Designing a minibinder against the methyltransferase GK2543

The target is the uncharacterized methyltransferase GK2543 from Geobacillus kaustophilus.

Target sequence: MGREFLDLFEQWAESYDRSVEGYDEQYRDVFAGYDRILSTVADKAGQVVLEFGVGTGNLTKKLLERGKQVYGIEPSAPMRKKAAEKLSGRAVILDGDFLQFPTPPEPIDTIASTYAFHHLTDAEKDEALAKYSQLLHPGGKIVFADTAFRDKEAFRQAIEEARARGFHDLADDLEREYYTTLDVLASLFSKHGFSASFAQQNAFVWVMEAVKQTT

Starting binder: MFFMRRNGFDAEIDLDLDEEELEELLEELEELAEEFLERRGLTNPDVTAEYKSGENYRHPRTGRNEDFISVSFVDPEGFSGSLFIRMKKRRR

Predicted complex (target, then binder):
Amino acid sequence: MGREFLDLFEQWAESYDRSVEGYDEQYRDVFAGYDRILSTVADKAGQVVLEFGVGTGNLTKKLLERGKQVYGIEPSAPMRKKAAEKLSGRAVILDGDFLQFPTPPEPIDTIASTYAFHHLTDAEKDEALAKYSQLLHPGGKIVFADTAFRDKEAFRQAIEEARARGFHDLADDLEREYYTTLDVLASLFSKHGFSASFAQQNAFVWVMEAVKQTT
Amino acid sequence: MFFMRRNGFDAEIDLDLDEEELEELLEELEELAEEFLERRGLTNPDVTAEYKSGENYRHPRTGRNEDFISVSFVDPEGFSGSLFIRMKKRRR
């Protein structure tokens, strides 16, 4: 009984060690301008924010510093605990994810997320945006920052360049996760009644602002 | 800042546990995970093991509403990871 879980932890260790060992070097370009990117998202957000993927509360803190009210969703218990400590209990942080979450008790102006939306498949992104469209009033918005690619050729080239530089953990991540292209994202936003704009922040990350249209 | 690596690992174990056995397993998993992570050089990892009911949660790797155990951690420097264990339940 205990032995099965020891074997499981050993398998987990191989995955964890591999992903952490090269993190600083391989991901430097992904996180270039991180503080500015968070500030940009926080500045674009409205006054009542539903935040997905709170993590340890870095974006949440910038939203609170700007006097905004935040309802945070974070599935990881230790991350929720660390965020609550960082924020001194100033934000509501609840268990849930992009697709299954407690509905905020009041109307929201913005749905925000940073470095997390790529965890969803395109079909799951579609489902999420349908839910968000129903939650947001006309003029409400989605403000995301995440890795995305101009087109499929840019995506393929990013993987090839990562491998050529010896950044195999980054390249495997780009292939394994559900990163997508701007035309797919724009189509999904438009399908659900949003008008979206995209501003490149670094080699990987785009800030996305999608405003729910009238009608 | 090192925090964004999505470290979900999906596993499945054929166990049939009652509520008391499950609670003991969660505590044991937290202790084992803490010890394991400390051996790998993490200082004071904050580890939580939770049972997640498919009524309220989607499994992060399968995308389906199903029952699983989540073992998650974060350390003071912001490294994080998760292990997701799907549970097979036997009929009675």
């Amino acid at each position: 009984m205990g032995r099965e879980f020891l074997d499981l932890f050993e398998q987990w260790a191989e995955s964890y060690d591999r992903s952490v060992e090269g993190y600083d070097e391989q991901y430097r370009d992904v996180f270039a301008g991180y503080d500015r990117i968070l500030s940009t998202v926080a500045d674009k957000a409205g006054q009542v924010v539903l935040e997905f993927g709170v993590g340890t509360g870095n974006l949440t803190k910038k939203l609170l510093e700007r006097g905004k009210q935040v309802y945070g969703i974070e599935p990881s218990a230790p991350m929720r605990k660390k965020a609550a400590e960082k924020l001194s209990g100033r934000a509501v942080i609840l268990d849930g994810d992009f697709l299954q979450f407690p509905t905020p008790p009041e109307p929201i102006d913005t749905i925000a997320s940073t470095y997390a939306f790529h965890h969803l498949t395109d079909a799951e992104k579609d489902e999420a945006l349908a839910k968000y469209s129903q939650l947001l009033h006309p003029g409400g918005k989605i403000v995301f920052a995440d890795t995305a690619f101009r087109d499929k050729e840019a995506f393929r080239q990013a993987i090839e360049e990562a491998r050529a530089r010896g950044f195999h953990d980054l390249a495997d991540d780009l292939e394994r996760e559900y990163y997508t292209t701007l035309d797919v994202l724009a189509s999904l936003f438009s399908k659900h009644g949003f008008s979206a704009s995209f501003a490149q922040q670094n080699a990987f990350v785009w800030v996305m602002e999608a405003v729910k249209q009238t009608t | 800042m090192f925090f964004m690596r999505r470290n979900g690992f999906d596993a499945e174990i054929d166990l049939d546990l009652d509520e008391e056995e499950l609670e003991e397993l969660l505590e044991e998993l937290e202790e084992l995970a803490e010890e394991f992570l400390e051996r790998r050089g993490l200082t004071n990892p904050d580890v939580t093991a939770e049972y997640k009911s498919g009524e309220n949660y989607r499994h992060p790797r399968t995308g389906r509403n199903e029952d699983f155990i989540s073992v998650s951690f974060v350390d003071p420097e912001g490294f994080s990871g998760s292990l997701f264990i799907r549970m097979k339940k036997r009929r009675r």

All structures and binding effects described here come from computational prediction, not laboratory measurement.

Variant 1. M4F, R58Q and I85V come out slightly behind the starting design in the prediction. They alter two binder loops and a strand, but neither design is placed reliably on the target, so contacts cannot explain the difference.

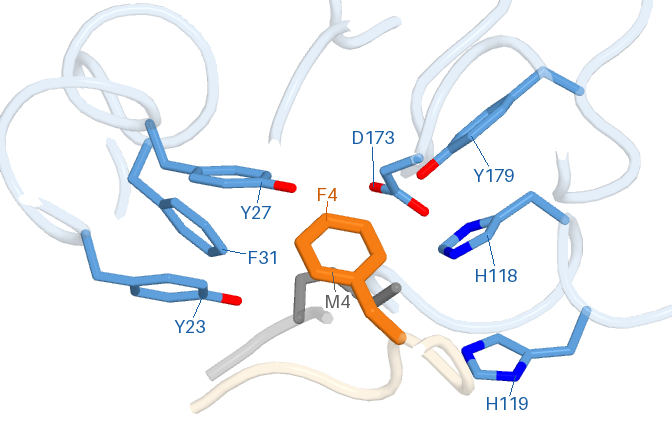
M4F near target Tyr23, Tyr27 and Phe31, with the old binder overlaid on the new pose, the old side chain gray, the new orange and target residues blue. The close-ups each come from a single predicted structure, whose polar contacts are dashed; the discussion ignores those that don't recur across predictions.

Variant 2. With A33V, E55T and V74Y, the modelled interaction gets weaker. Two side chains grow and a loop loses a negative charge, but the binding geometry is too uncertain to suggest a cause.

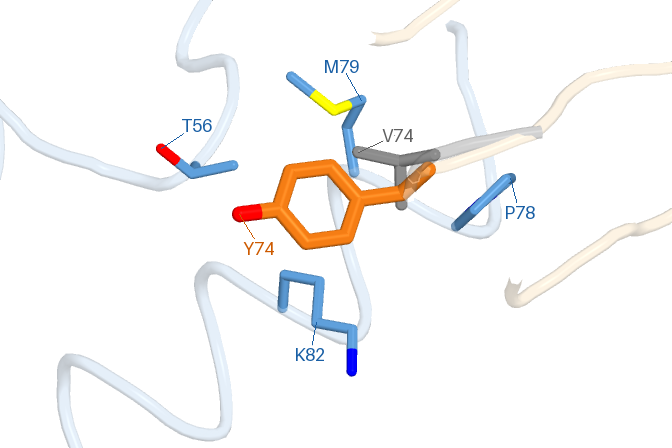
V74Y with target Thr56, Pro78, Met79 and Lys82.

Variant 3. L29A, L32M and R40E are predicted to destabilize the complex. The binder's helix gives up two leucines and has one charge reversed, again without a dependable pose to interpret. The starting design remains the running best.

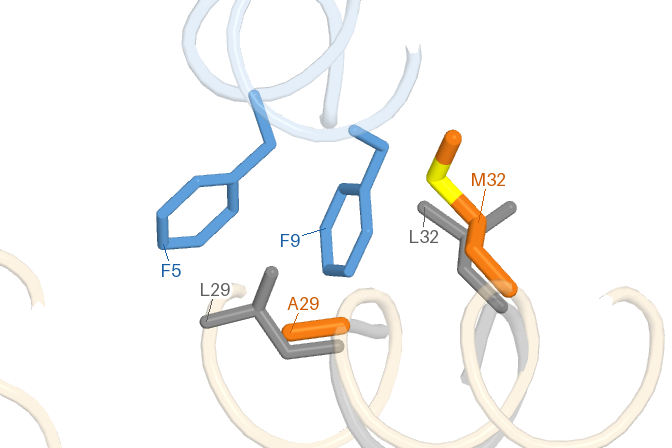
L29A and L32M near target Phe5 and Phe9, with the old binder overlaid on the new pose.

Variant 4. I13F, F36I and N56D come out ahead in the prediction and are carried forward. A credible pose emerges: Phe13, on the binder's first strand, rests against target Glu4 and Phe5, while the binder's helical Ile36 meets target Phe9 and Glu10. Binder Asp56 makes a backbone hydrogen bond to target Gln100. Moving aromatic bulk from helix to strand may make room for the target's N-terminal helix, though no mutation is tested alone.

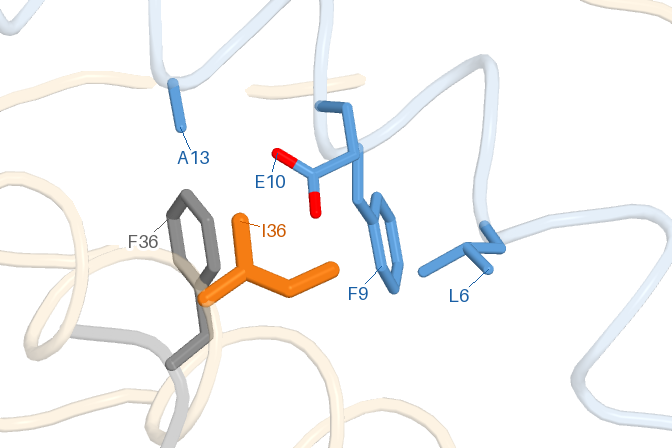
F36I with target Leu6, Phe9, Glu10 and Ala13.

Variant 5. I36R and R58N make the modelled interaction far weaker, and the pose becomes unreliable. Binder position 36 now carries a long, charged side chain where isoleucine lay against target Phe9. The binder also loses Arg58, which touched target Leu99 and formed a salt bridge with target Glu127. Either change could be responsible.

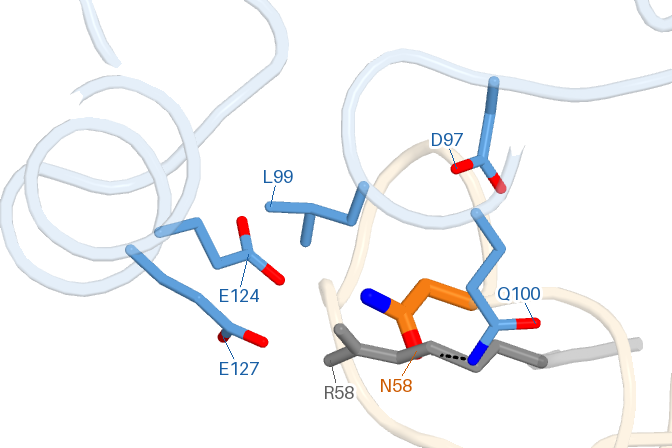
R58N with target Leu99, Gln100, Glu124 and Glu127.

Variant 6. M1F and N7D leave predicted binding about the same and are not kept. Binder residue 1 moves from target Phe31 and Tyr34 to Gly53, Tyr115, Ala116 and His119, gaining backbone hydrogen bonds, and binder Asp7 hydrogen-bonds to target Trp12. The binder's helix meanwhile loses contacts with target Phe5, Glu10 and Ala13, which may cancel these gains.

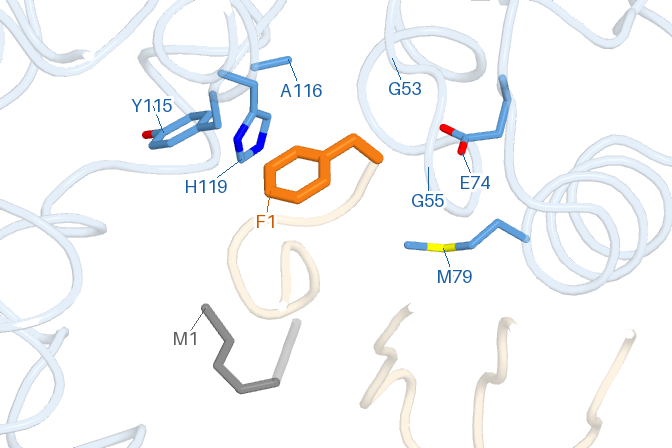
M1F near target Gly53, Tyr115, Ala116 and His119, with the old binder overlaid on the new pose.

Variant 7. I36F and L42I fall behind the running best in the prediction. Binder Phe36 touches target Ala13 instead of Phe9 and Glu10, and nearby binder Leu32 parts from target Phe5 and Leu6. Binder residue 42 meets target Tyr16 either way, so excess bulk at position 36 seems the likelier cause.

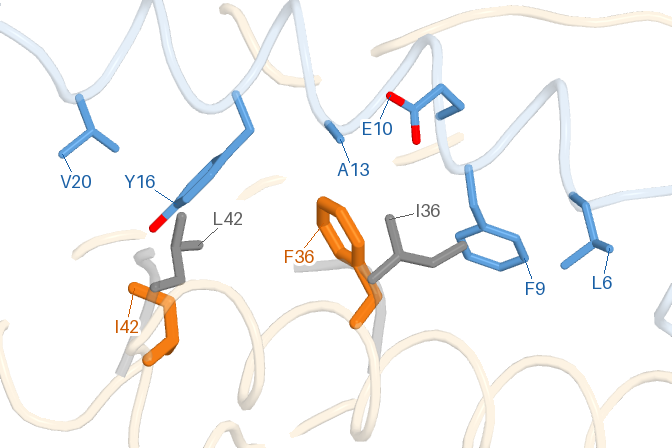
I36F and L42I with target Phe9, Glu10, Ala13 and Tyr16.

Variant 8. F9M and G63R are predicted to stabilize the complex, giving a new running best. Binder Met9 retains the contacts with target Gln11 and Trp12. Where the binder's loop glycine had no lasting partner, Arg63 forms a salt bridge with target Glu124 and a hydrogen bond with target Tyr178. Arginine's reach and charge plausibly supply the gain, although the methionine may contribute.

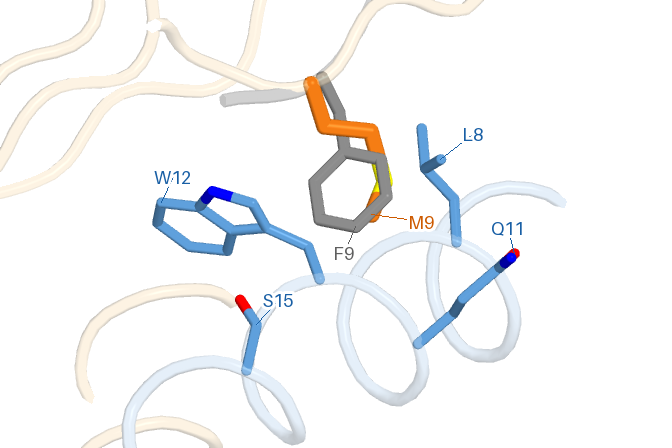
F9M with target Leu8, Gln11, Trp12 and Ser15.

Variant 9. With I36V, D46E and T48I, the modelled interaction gets stronger, and all three are kept. The partners stay the same: binder Val36 meets target Phe9 and Glu10, binder Glu46 pairs with target Lys81, and binder Ile48 covers target Ala77 and Pro78. The fit may simply be closer, since the longer glutamate now also lies against the lysine, and isoleucine suits a nonpolar patch better than threonine does.

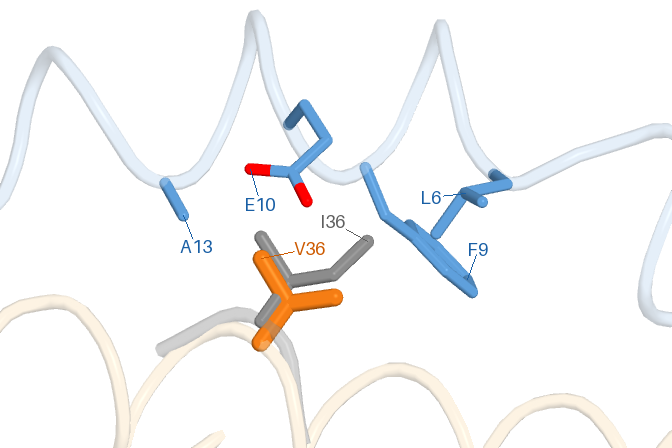
I36V with target Leu6, Phe9, Glu10 and Ala13.

Variant 10. D56S, S80A and G81H weaken the modelled interaction. Locally, little looks harmful: binder Ser56 makes a backbone hydrogen bond to target Gln100, binder Ala80 still touches target Met79, and binder His81 reaches target Tyr16. However, the binder shifts, and its Ala11 and Phe13 lose target Leu8, which may outweigh the new contacts.

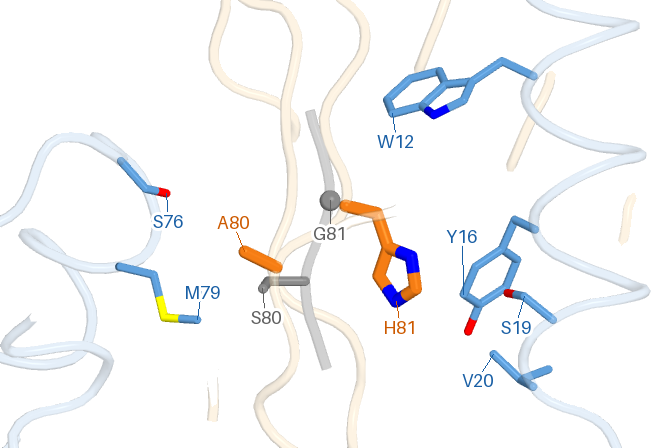
G81H and S80A with target Trp12, Tyr16 and Met79.

Variant 11. F13L and E46D probably come out behind in the prediction. Binder Asp46 preserves the salt bridge with target Lys81, whereas binder Leu13 reaches only target Phe5, where phenylalanine also covered Leu8. Binder Ile85 loses target Phe5 as well, suggesting a looser hydrophobic cluster.

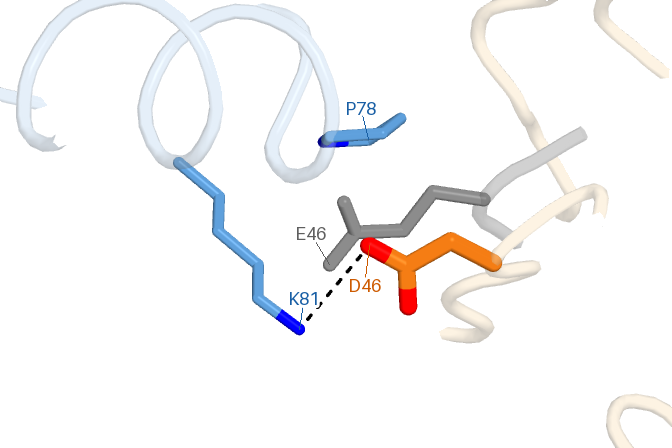
E46D with target Pro78 and Lys81.

Variant 12. L32I and G81E make little difference to predicted stability, so the running best stands. Binder Ile32 keeps target Leu6 and Phe9 but loses Phe5. Binder Glu81 lies against target Trp12 and Tyr16, which glycine only grazed, and hydrogen-bonds to target Ser15. The gains and losses may balance.

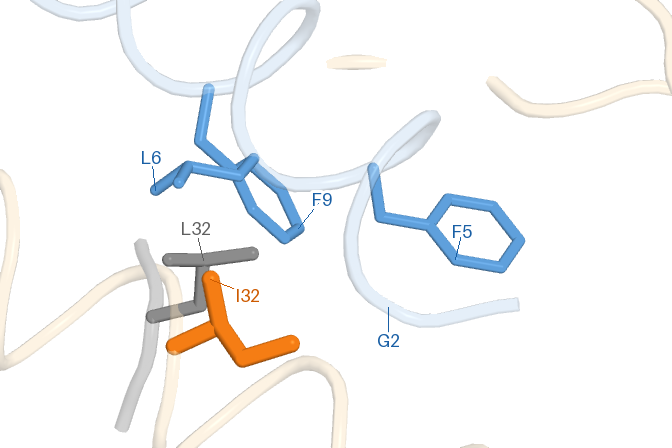
L32I with target Gly2, Phe5, Leu6 and Phe9.

Variant 13. M9W, F13L and E28I are predicted to destabilize the complex. The pose moves, binder Trp9 fails to keep methionine's contacts with target Gln11 and Trp12, and binder Leu13 only brushes target Phe5. Binder position 28, already peripheral, finds no consistent partner. Tryptophan may be too large for its site and leucine too small for its own.

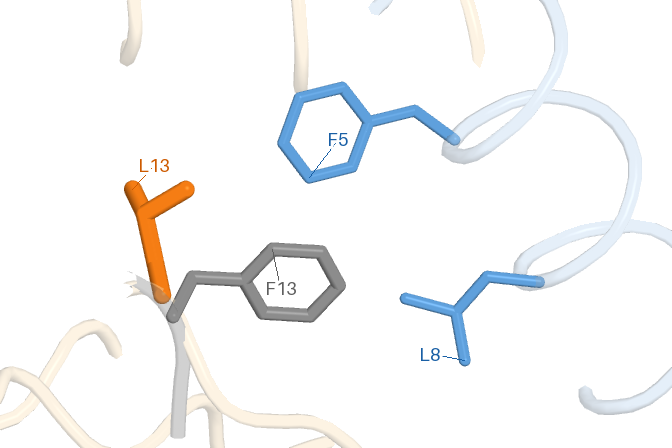
F13L with target Phe5 and Leu8.

Variant 14. After F2L, L29S and L37V, the modelled interaction gets weaker. Binder residue 2 leaves target Tyr23 and Phe31. On the binder's helix, Ser29 scarcely reaches target Phe5 and Phe9, and Val37 only grazes target Trp12, all previously covered by leucines. Each mutation shrinks a side chain facing aromatic rings, so lost hydrophobic contact is a likely explanation.

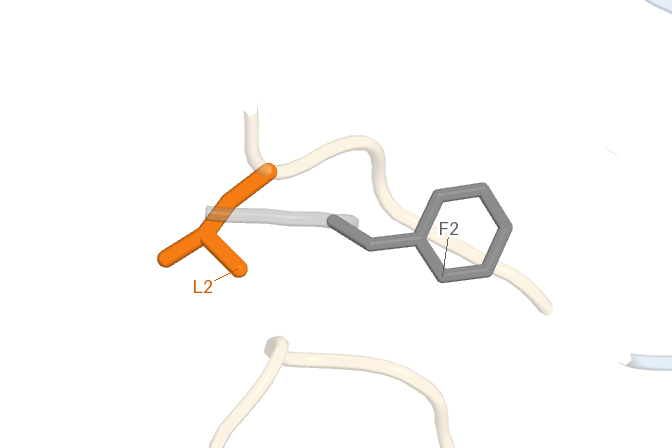
F2L with the old binder overlaid on the new pose and no target residue near enough to draw.

Variant 15. V36T, G78N and S82L come out about level in the prediction and are not adopted. Binder Thr36, shaped much like valine, keeps target Phe9 and Glu10. Binder residue 82 still bonds to target Trp12 through its backbone, which needs no particular side chain. Binder Asn78 adds a hydrogen bond to target Lys82, perhaps offset by packing lost at target Phe5 and Trp12.

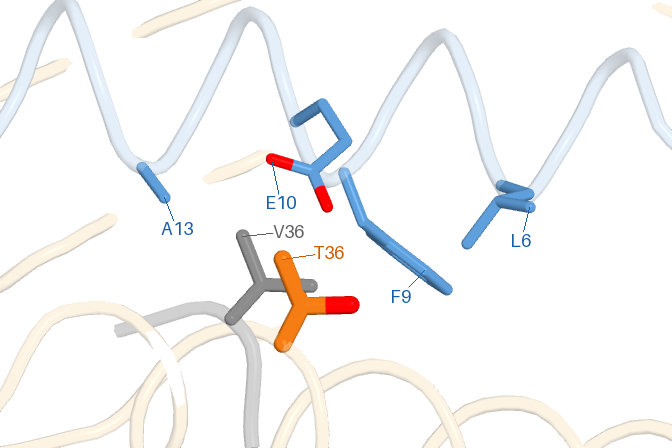
V36T with target Leu6, Phe9, Glu10 and Ala13.

The best design overall is variant 9, which differs from the start by F9M, I13F, F36V, D46E, T48I, N56D and G63R. It comes out far ahead of the start in the prediction, with moderate confidence in its interface.

Final binder: MFFMRRNGMDAEFDLDLDEEELEELLEELEELAEEVLERRGLTNPEVIAEYKSGEDYRHPRTRRNEDFISVSFVDPEGFSGSLFIRMKKRRR

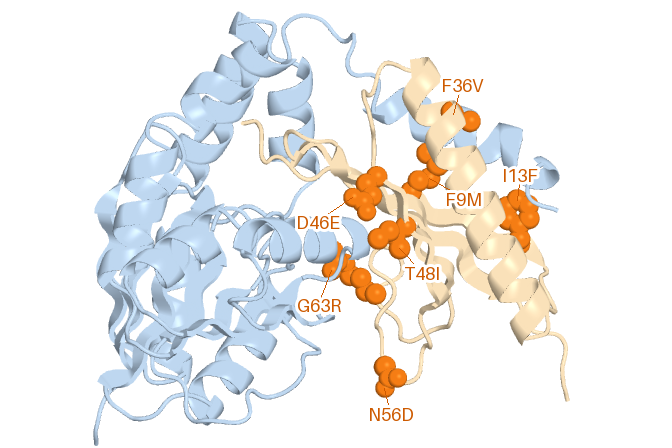
The final complex, with the target pale blue, the binder pale orange and side chains that differ from the start as orange spheres.

The predictions favor a hydrophobic cradle around Phe5, Leu8, Phe9 and Trp12 of the target's N-terminal helix. On the binder, this means phenylalanine at 13, sizeable aliphatic side chains at 29, 32 and 37, a flexible methionine at 9, and a compact, beta-branched residue at 36, supported by Leu83 and Ile85. Beyond the cradle, they favor a nonpolar residue at binder position 48 against target Ala77 and Pro78, an acid at 46 facing target Lys81, and arginines at 58 and 63 facing target Glu124.

Because mutations always come in groups here, these preferences remain inferences. The predictions argue against large or charged side chains at binder position 36, tryptophan at 9, and smaller residues at 13, 29 or 37. They also show no benefit from new contacts that come at the cost of packing around the target's N-terminal helix.